# A three-helix minibinder against a recombinase family protein

The surface covered by the binder was a largely hydrophobic face of the target's C-terminal helix, together with a more polar patch beside it. The target was a recombinase family protein from Pseudomonadota, possibly a single domain of it, and the binder had 87 residues.

Target sequence: MARTFAYCRVSTADQTTDNQVREIAAAEFAIDPKRVVEETVSGSVAALERAGFARLVDRLEAEDVLIVTKLDRLGRNAMDVRATVERLAADGVRVHCLALGGVDLTSAAGKMTMGVLSAVAEFERDLLI

Starting binder: SEEEKERLKREFFKAVLRREIAREERELEEARRRGDEEEAEETEEILERLRALLDGAEKGDKVEDEFQGIVEALIDQLFDFVERLLQ

This is the structural model for those sequences.
């Protein structure tokens, strides 16, 4: 049976991830509390440079499922989110984003979503040049 | 201003759709050159949906379906990233 993990992030220490956890539970993902990873880190930090997220990625195995509430849990910008999802997909990990209707970003249905994400990443690059 | 932000978001939405349509058009052309009819059909379906979204956005109309909702939510979240570059 596939293991399901959740990653929750806040930018300041006085914030809580309780709303994210409740949102995931309301979406009917029954997640073992030991597989809920929470951390306080700025969204401007690249996803794999976030210590809690990096350790979570090291724990994930093929056919595992990762749930996040929004895309900024997966990266600091569109380029970072794309790279992160591609990395997880290459490892066989399925990624769901609840703010996108729970779509599995690593599925066939998610391919169009990743195309749009790539278009935004290109737009971001053009703005920086 | 709040009104300027909404205008920028709508222009961002249309700009992203145009870029994605152009990319899908290139993929369709390549699939046809390879003779990959299955990929070509999938790409044509995606293009039809993307073109409908762009046409609706340009006319102020909305197409209510699951595809539109997902794309709008995606672009809304991605606009937050771009907004920081504009400030």
């Amino acid at each position: 049976m596939a293991r399901t993990f959740a990653y929750c992030r806040v930018s300041t220490a006085d914030q809580t991830t309780d709303n994210q956890v409740r949102e995931i539970a309301a979406a009917e993902f029954a997640i073992d509390p030991k597989r809920v990873v929470e951390e306080t880190v700025s969204g401007s930090v690249a996803a794999l440079e976030r210590a809690g997220f990096a350790r979570l990625v090291d724990r994930l195995e093929a056919e595992d499922v990762l749930i996040v509430t929004k895309l900024d849990r997966l990266g600091r910008n569109a380029m970072d989110v794309r790279a992160t999802v591609e990395r997880l997909a290459a490892d066989g990990v399925r990624v769901h984003c609840l703010a996108l209707g729970g779509v599995d970003l690593t599925s066939a249905a998610g391919k169009m979503t990743m195309g749009v994400l790539s278009a935004v990443a290109e737009f971001e690059r053009d703005l920086l040049i | 201003s709040e009104e300027e932000k909404e205008r920028l978001k709508r222009e961002f939405f249309k700009a992203v759709l145009r870029r994605e349509i152009a990319r899908e058009e290139r993929e369709l052309e390549e699939a046809r050159r390879r003779g990959d009819e299955e990929e070509a059909e999938e790409t044509e379906e995606i293009l039809e949906r993307l073109r409908a979204l762009l046409d609706g956005a340009e006319k102020g109309d909305k197409v209510e379906d699951e595809f539109q909702g997902i794309v709008e939510a995606l672009i809304d979240q991605l606009f937050d990233f771009v907004e920081r570059l504009l400030q």

At the outset, binder helices 1 and 3 lay against the target's Met112, Val116, Val120 and Phe123, with helix 2 also reaching Met112. Helix 3 continued across the neighbouring patch, from the target's Leu71 to Val81. The structures and all effects on binding are a model's best estimates, and none was measured. Each mutation was made in the binder and compared with the best design so far.

## p.Arg84Lys

Where p.Arg84Lys was made, the binder's predicted affinity was essentially preserved. Arg84, on helix 3, had hydrogen-bonded to the backbone of the target's Arg76, whereas lysine found no lasting partner. That bond apparently counted for little here. The starting design remained the best so far.

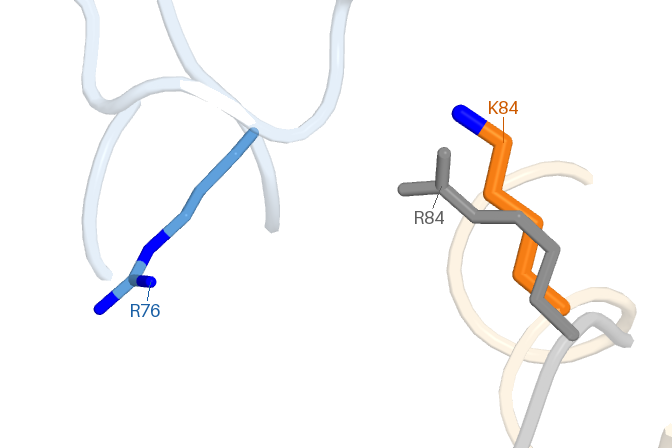
The p.Arg84Lys mutation beside the target's Arg76, with the old side chain in gray, the new one in orange and target residues in blue. Throughout, dashed lines are the polar contacts of just the one model drawn; only those that persist from model to model count as bonds in the text.

## p.Phe81Trp

For the binder in complex with the target, p.Phe81Trp was predicted to enhance affinity. Phe81, on helix 3, had rested against the target's Asp72, Arg76, Asn77, Ala78 and Val81. Tryptophan let go of Asp72, kept the rest and added a hydrogen bond to the Arg76 backbone. An indole offers both a broad ring and an NH donor, which probably suited this partly polar site. Elsewhere, the binder's Ala15 and Val16 reached the target's Phe123, while Ile75 left Val116. Trp81 was carried forward.

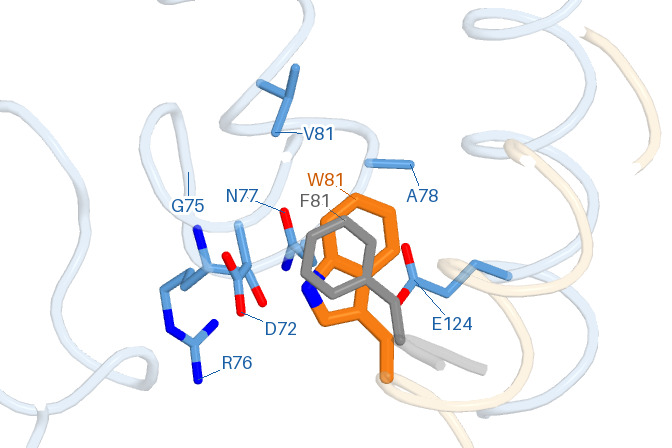
The p.Phe81Trp mutation among the target's Asp72, Arg76, Asn77, Ala78 and Val81.

## p.Ile70Ala

In this model, p.Ile70Ala appeared to leave the binder far worse at binding. Ile70, on helix 3, had lain against the target's Leu100 and Thr113. With alanine, the binder could not be placed reliably, perhaps because a methyl group left that hydrophobic space unfilled. Ile70 stayed.

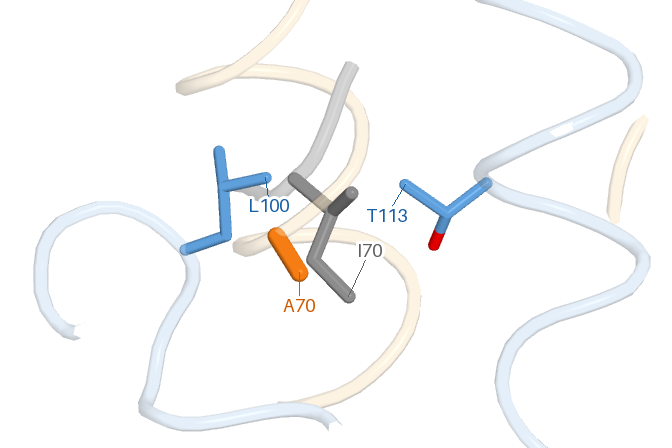
The p.Ile70Ala mutation next to the target's Leu100 and Thr113.

## p.Trp81Met

With p.Trp81Met, the computed affinity fell. Methionine touched the target's Asp72, Asn77 and Val81, but lost Ala78 and Arg76, including the backbone hydrogen bond. A flexible thioether presumably could replace neither the ring's surface nor its donor, and tryptophan was retained.

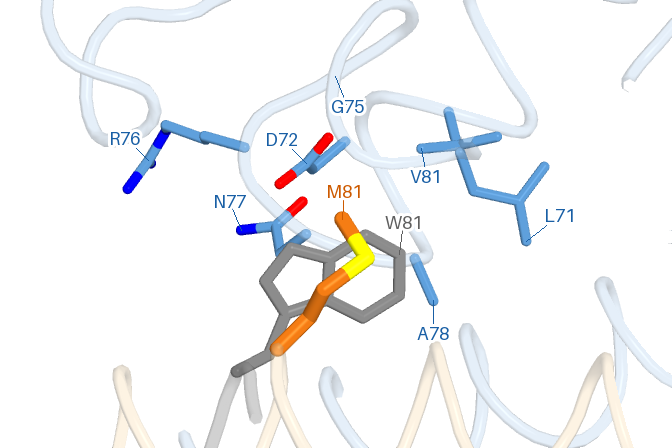
The p.Trp81Met mutation with the target's Asp72, Arg76, Asn77, Ala78 and Val81.

## p.Arg19Lys

The p.Arg19Lys variant was predicted to reduce affinity in the complex. Arg19, on helix 1, had leaned on the target's Phe123 and formed a salt bridge with Asp126. Lysine kept Phe123 and touched Ala119, but paired with Glu122 instead. Positive charge alone was apparently not enough, and arginine's reach to Asp126 may have mattered. Arg19 was kept.

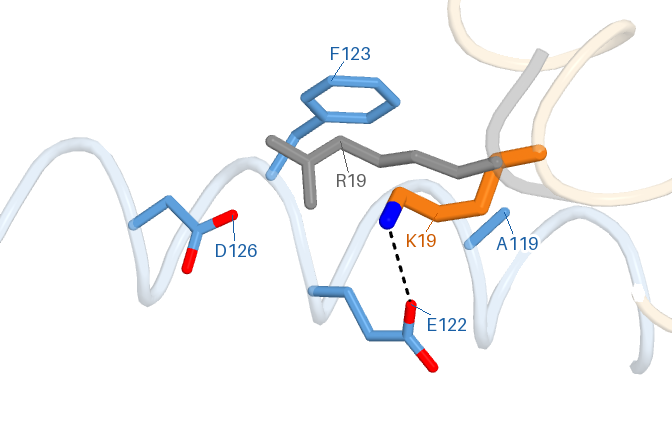
The p.Arg19Lys mutation near the target's Ala119, Glu122, Phe123 and Asp126.

## p.Ser1Gly

In the model, p.Ser1Gly seemed to leave the binder better at binding. Neither serine nor glycine at this N-terminal loop position held on to the target, so the contacts offered no explanation. Gly1 joined Trp81 in the best design so far.

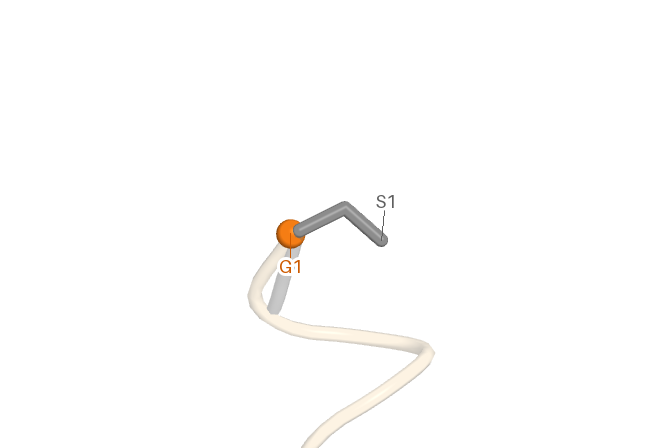
The p.Ser1Gly mutation, with no target residue near enough to draw.

## p.Arg49Met

Where p.Arg49Met was introduced, predicted affinity dropped sharply. Both side chains at this helix 2 position touched the target's Met112, but in the variant the binder's Phe67 lost the target's Thr113 and Val116. The binder's Glu42 and Ile46 meanwhile reached the target's Lys111. Arginine may have helped to seat the helices, although its own contact did not show how. The mutation was discarded.

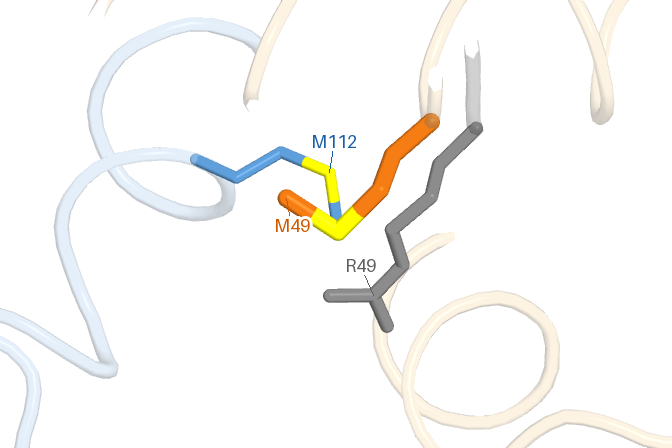
The p.Arg49Met mutation against the target's Met112.

## p.Ile75Leu

For the complex, p.Ile75Leu was computed to be a strongly affinity-reducing change. Ile75, on helix 3, had no persistent target contact by this stage, whereas leucine reached Val116. However, the binder's Val16, Arg49 and Phe67 lost the target's Phe123, Met112 and Thr113, respectively. Moving the side chain's branch point may have disturbed the helical bundle, at a cost that the new contacts did not repay. Isoleucine remained.

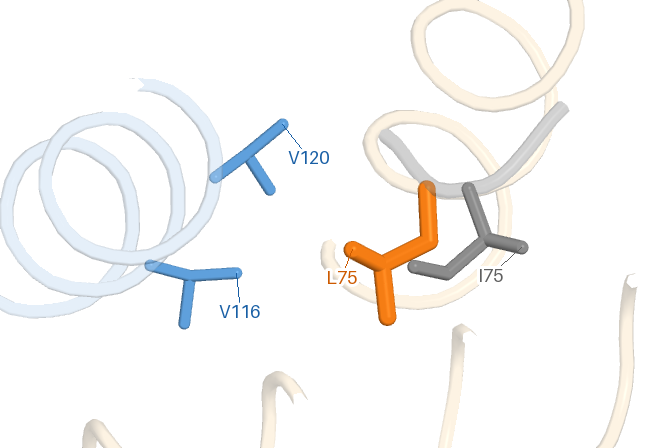
The p.Ile75Leu mutation near the target's Val116 and Val120.

## p.Leu50Tyr

As modelled, p.Leu50Tyr left the binder much worse at binding. Leu50, on helix 2, had sat against the target's Met112. Tyrosine kept that contact and added a hydrogen bond to the Met112 backbone, but the binder's Val16 lost Ala119 and its Leu78 lost Phe123. The bulkier ring may have nudged the binder out of register along the target helix. Leu50 was retained.

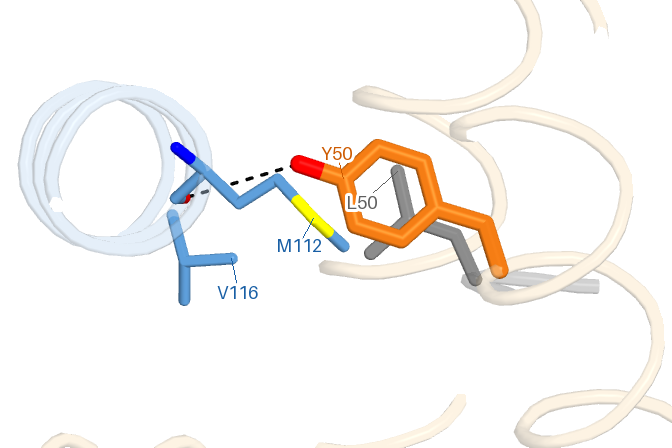
The p.Leu50Tyr mutation beside the target's Met112 and Val116.

## p.Leu85Glu

Where p.Leu85Glu was made, predicted affinity climbed. Leu85, near the end of helix 3, had touched the target's Leu128. Glutamate preserved that contact and added a salt bridge to the target's Arg76. Its methylenes could plausibly stand in for leucine while its carboxylate met the positive charge, apparently outweighing a new close approach between the binder's Arg84 and that same arginine. Glu85 was carried forward with Gly1 and Trp81.

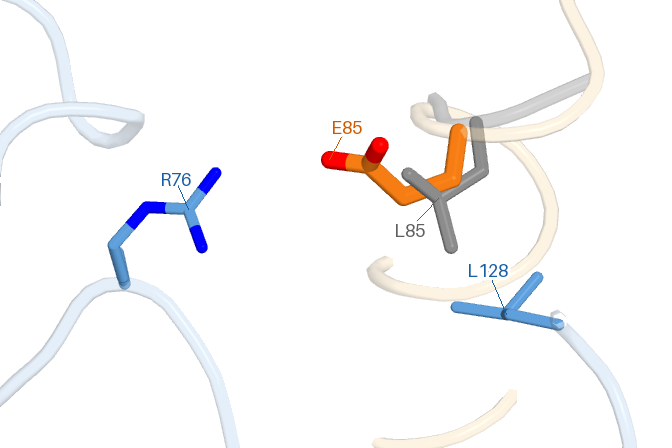
The p.Leu85Glu mutation with the target's Arg76 and Leu128.

## p.Phe13Lys

The p.Phe13Lys variant was predicted to cut the binder's affinity severely. Phe13, on helix 1, had made no steady contact with the target, yet lysine left the model without a dependable binding arrangement. The ring may have supported the binder's own core, where a charge would be poorly tolerated. Phe13 stayed.

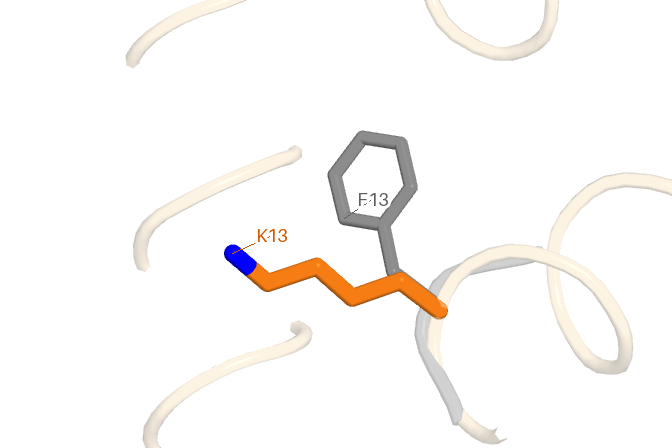
The p.Phe13Lys mutation, with no target residue within drawing range.

## p.Trp81Met with Gly1 and Glu85

In this background, p.Trp81Met appeared to leave the modelled binder far worse at binding. Methionine again touched the target's Asp72, Asn77 and Val81, giving up tryptophan's contacts with Leu71, Arg76 and Ala78 and its backbone hydrogen bond. On helix 1, the binder's Phe12 lost the target's Leu127, and Val16 lost Ala119 and Phe123. This suggested that the indole also helped to position the rest of the binder. Trp81 was kept.

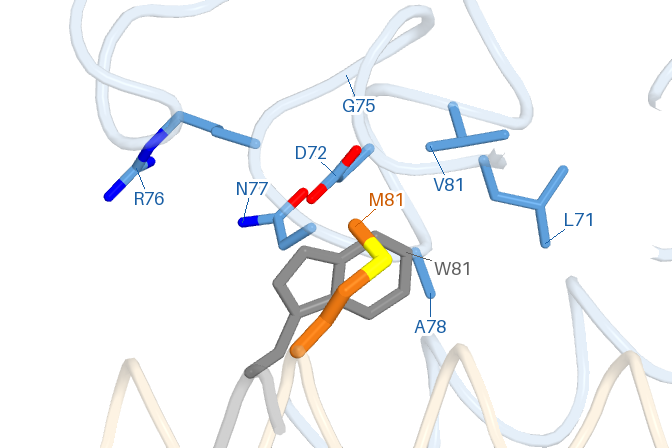
The p.Trp81Met mutation among the target's Leu71, Asp72, Arg76, Asn77, Ala78 and Val81.

## p.Phe67Gln

With p.Phe67Gln, computed affinity fell steeply. Phe67, on helix 3, had covered the target's Met112, Thr113 and Val116, whereas glutamine only grazed Ala109 and Met112. A polar amide was probably a poor substitute for an aromatic ring over this mostly nonpolar surface. The mutation was dropped.

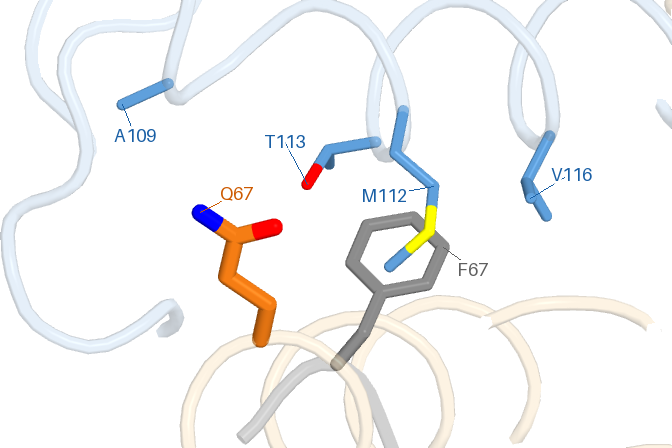
The p.Phe67Gln mutation by the target's Ala109, Met112, Thr113 and Val116.

## p.Gln77Arg

For the bound pair, p.Gln77Arg was predicted to bring a large loss of affinity. Gln77, on helix 3, had only brushed the target's Lys70, Leu71 and Asp72, and with arginine no convincing complex emerged. Crowding or repulsion from Lys70 might have been responsible, despite the nearby aspartate. Glutamine remained.

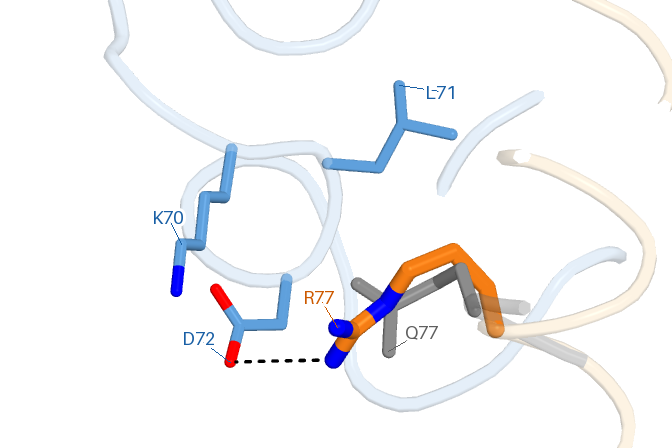
The p.Gln77Arg mutation near the target's Lys70, Leu71 and Asp72.

## p.Leu78Met

In this model, p.Leu78Met seemed to leave the binder worse at binding. Leu78, on helix 3, had nestled against the target's Val120, Phe123 and Glu124, and methionine lost Phe123. The binder's Arg19 also switched its salt bridge from the target's Asp126 to Glu122. Leucine's branched end probably fitted this hollow better than a linear chain, and Leu78 was retained.

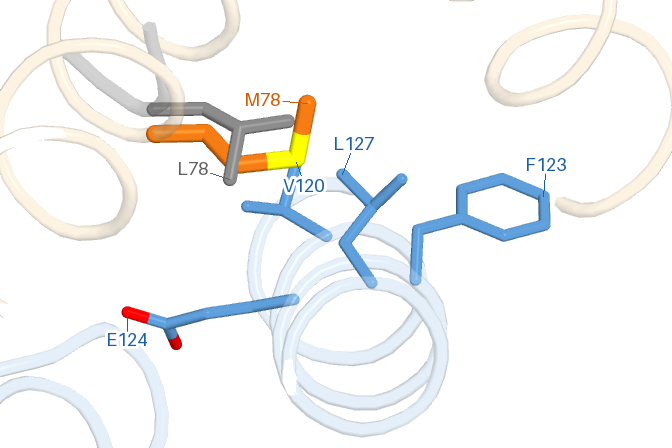
The p.Leu78Met mutation among the target's Val120, Phe123, Glu124 and Leu127.

## p.Gln68Gly

Where p.Gln68Gly was made, predicted affinity dropped heavily. Gln68 had no lasting target contact, but the glycine variant could not be positioned with confidence. Glycine favors helices poorly and may have loosened helix 3 right beside the binder's Phe67. The mutation was not kept.

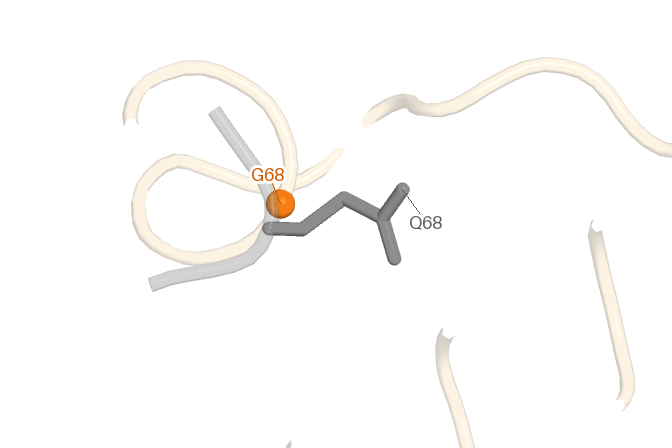
The p.Gln68Gly mutation, with no target residue close enough to show.

## The final design

The best design overall carried p.Ser1Gly, p.Phe81Trp and p.Leu85Glu. It was predicted to bind far better than the starting design, and its interface was modelled with confidence.

Final binder: GEEEKERLKREFFKAVLRREIAREERELEEARRRGDEEEAEETEEILERLRALLDGAEKGDKVEDEFQGIVEALIDQLFDWVERELQ

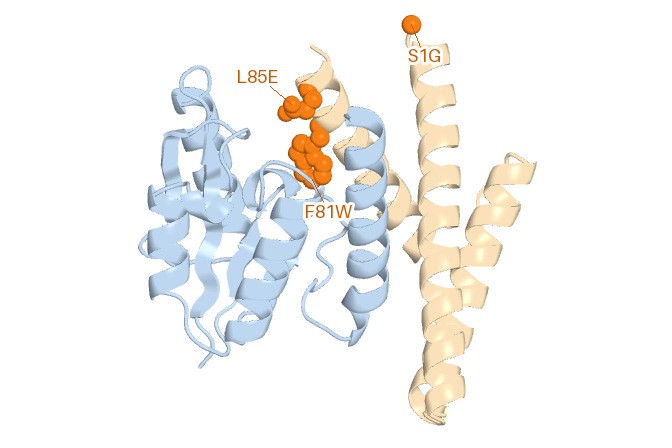
The final complex, with the target in pale blue, the binder in pale orange and the side chains that differ from the start as orange spheres.

## What this target wants from a binder

The predictions favored close hydrophobic coverage of the target's helix from Met112 to Phe123. On the binder, that meant an aromatic ring at 67 and branched aliphatic side chains at 50 and 78, with isoleucine at 70 near the target's Leu100 and Thr113. The binder's Phe12, Val16, Ile46 and Leu74 also lined this interface, though they were not varied.

Around the target's Arg76, the predictions favored tryptophan at binder position 81, bonding to the backbone, and glutamate at 85, pairing with the side chain. Arginine was preferred at 19, opposite the target's Asp126, and at 49, beside Met112. Position 84 tolerated lysine, and glycine at 1 was favored for no visible reason.

The predictions argued against methionine at binder positions 49, 78 or 81, a small residue at 70, a polar one at 67, a bulky ring at 50 and arginine at 77. They also favored leaving the binder's Phe13, Gln68 and Ile75 alone, probably because these supported its fold. An added contact, as with Leu75 or Tyr50, brought no predicted benefit when the interface slipped elsewhere.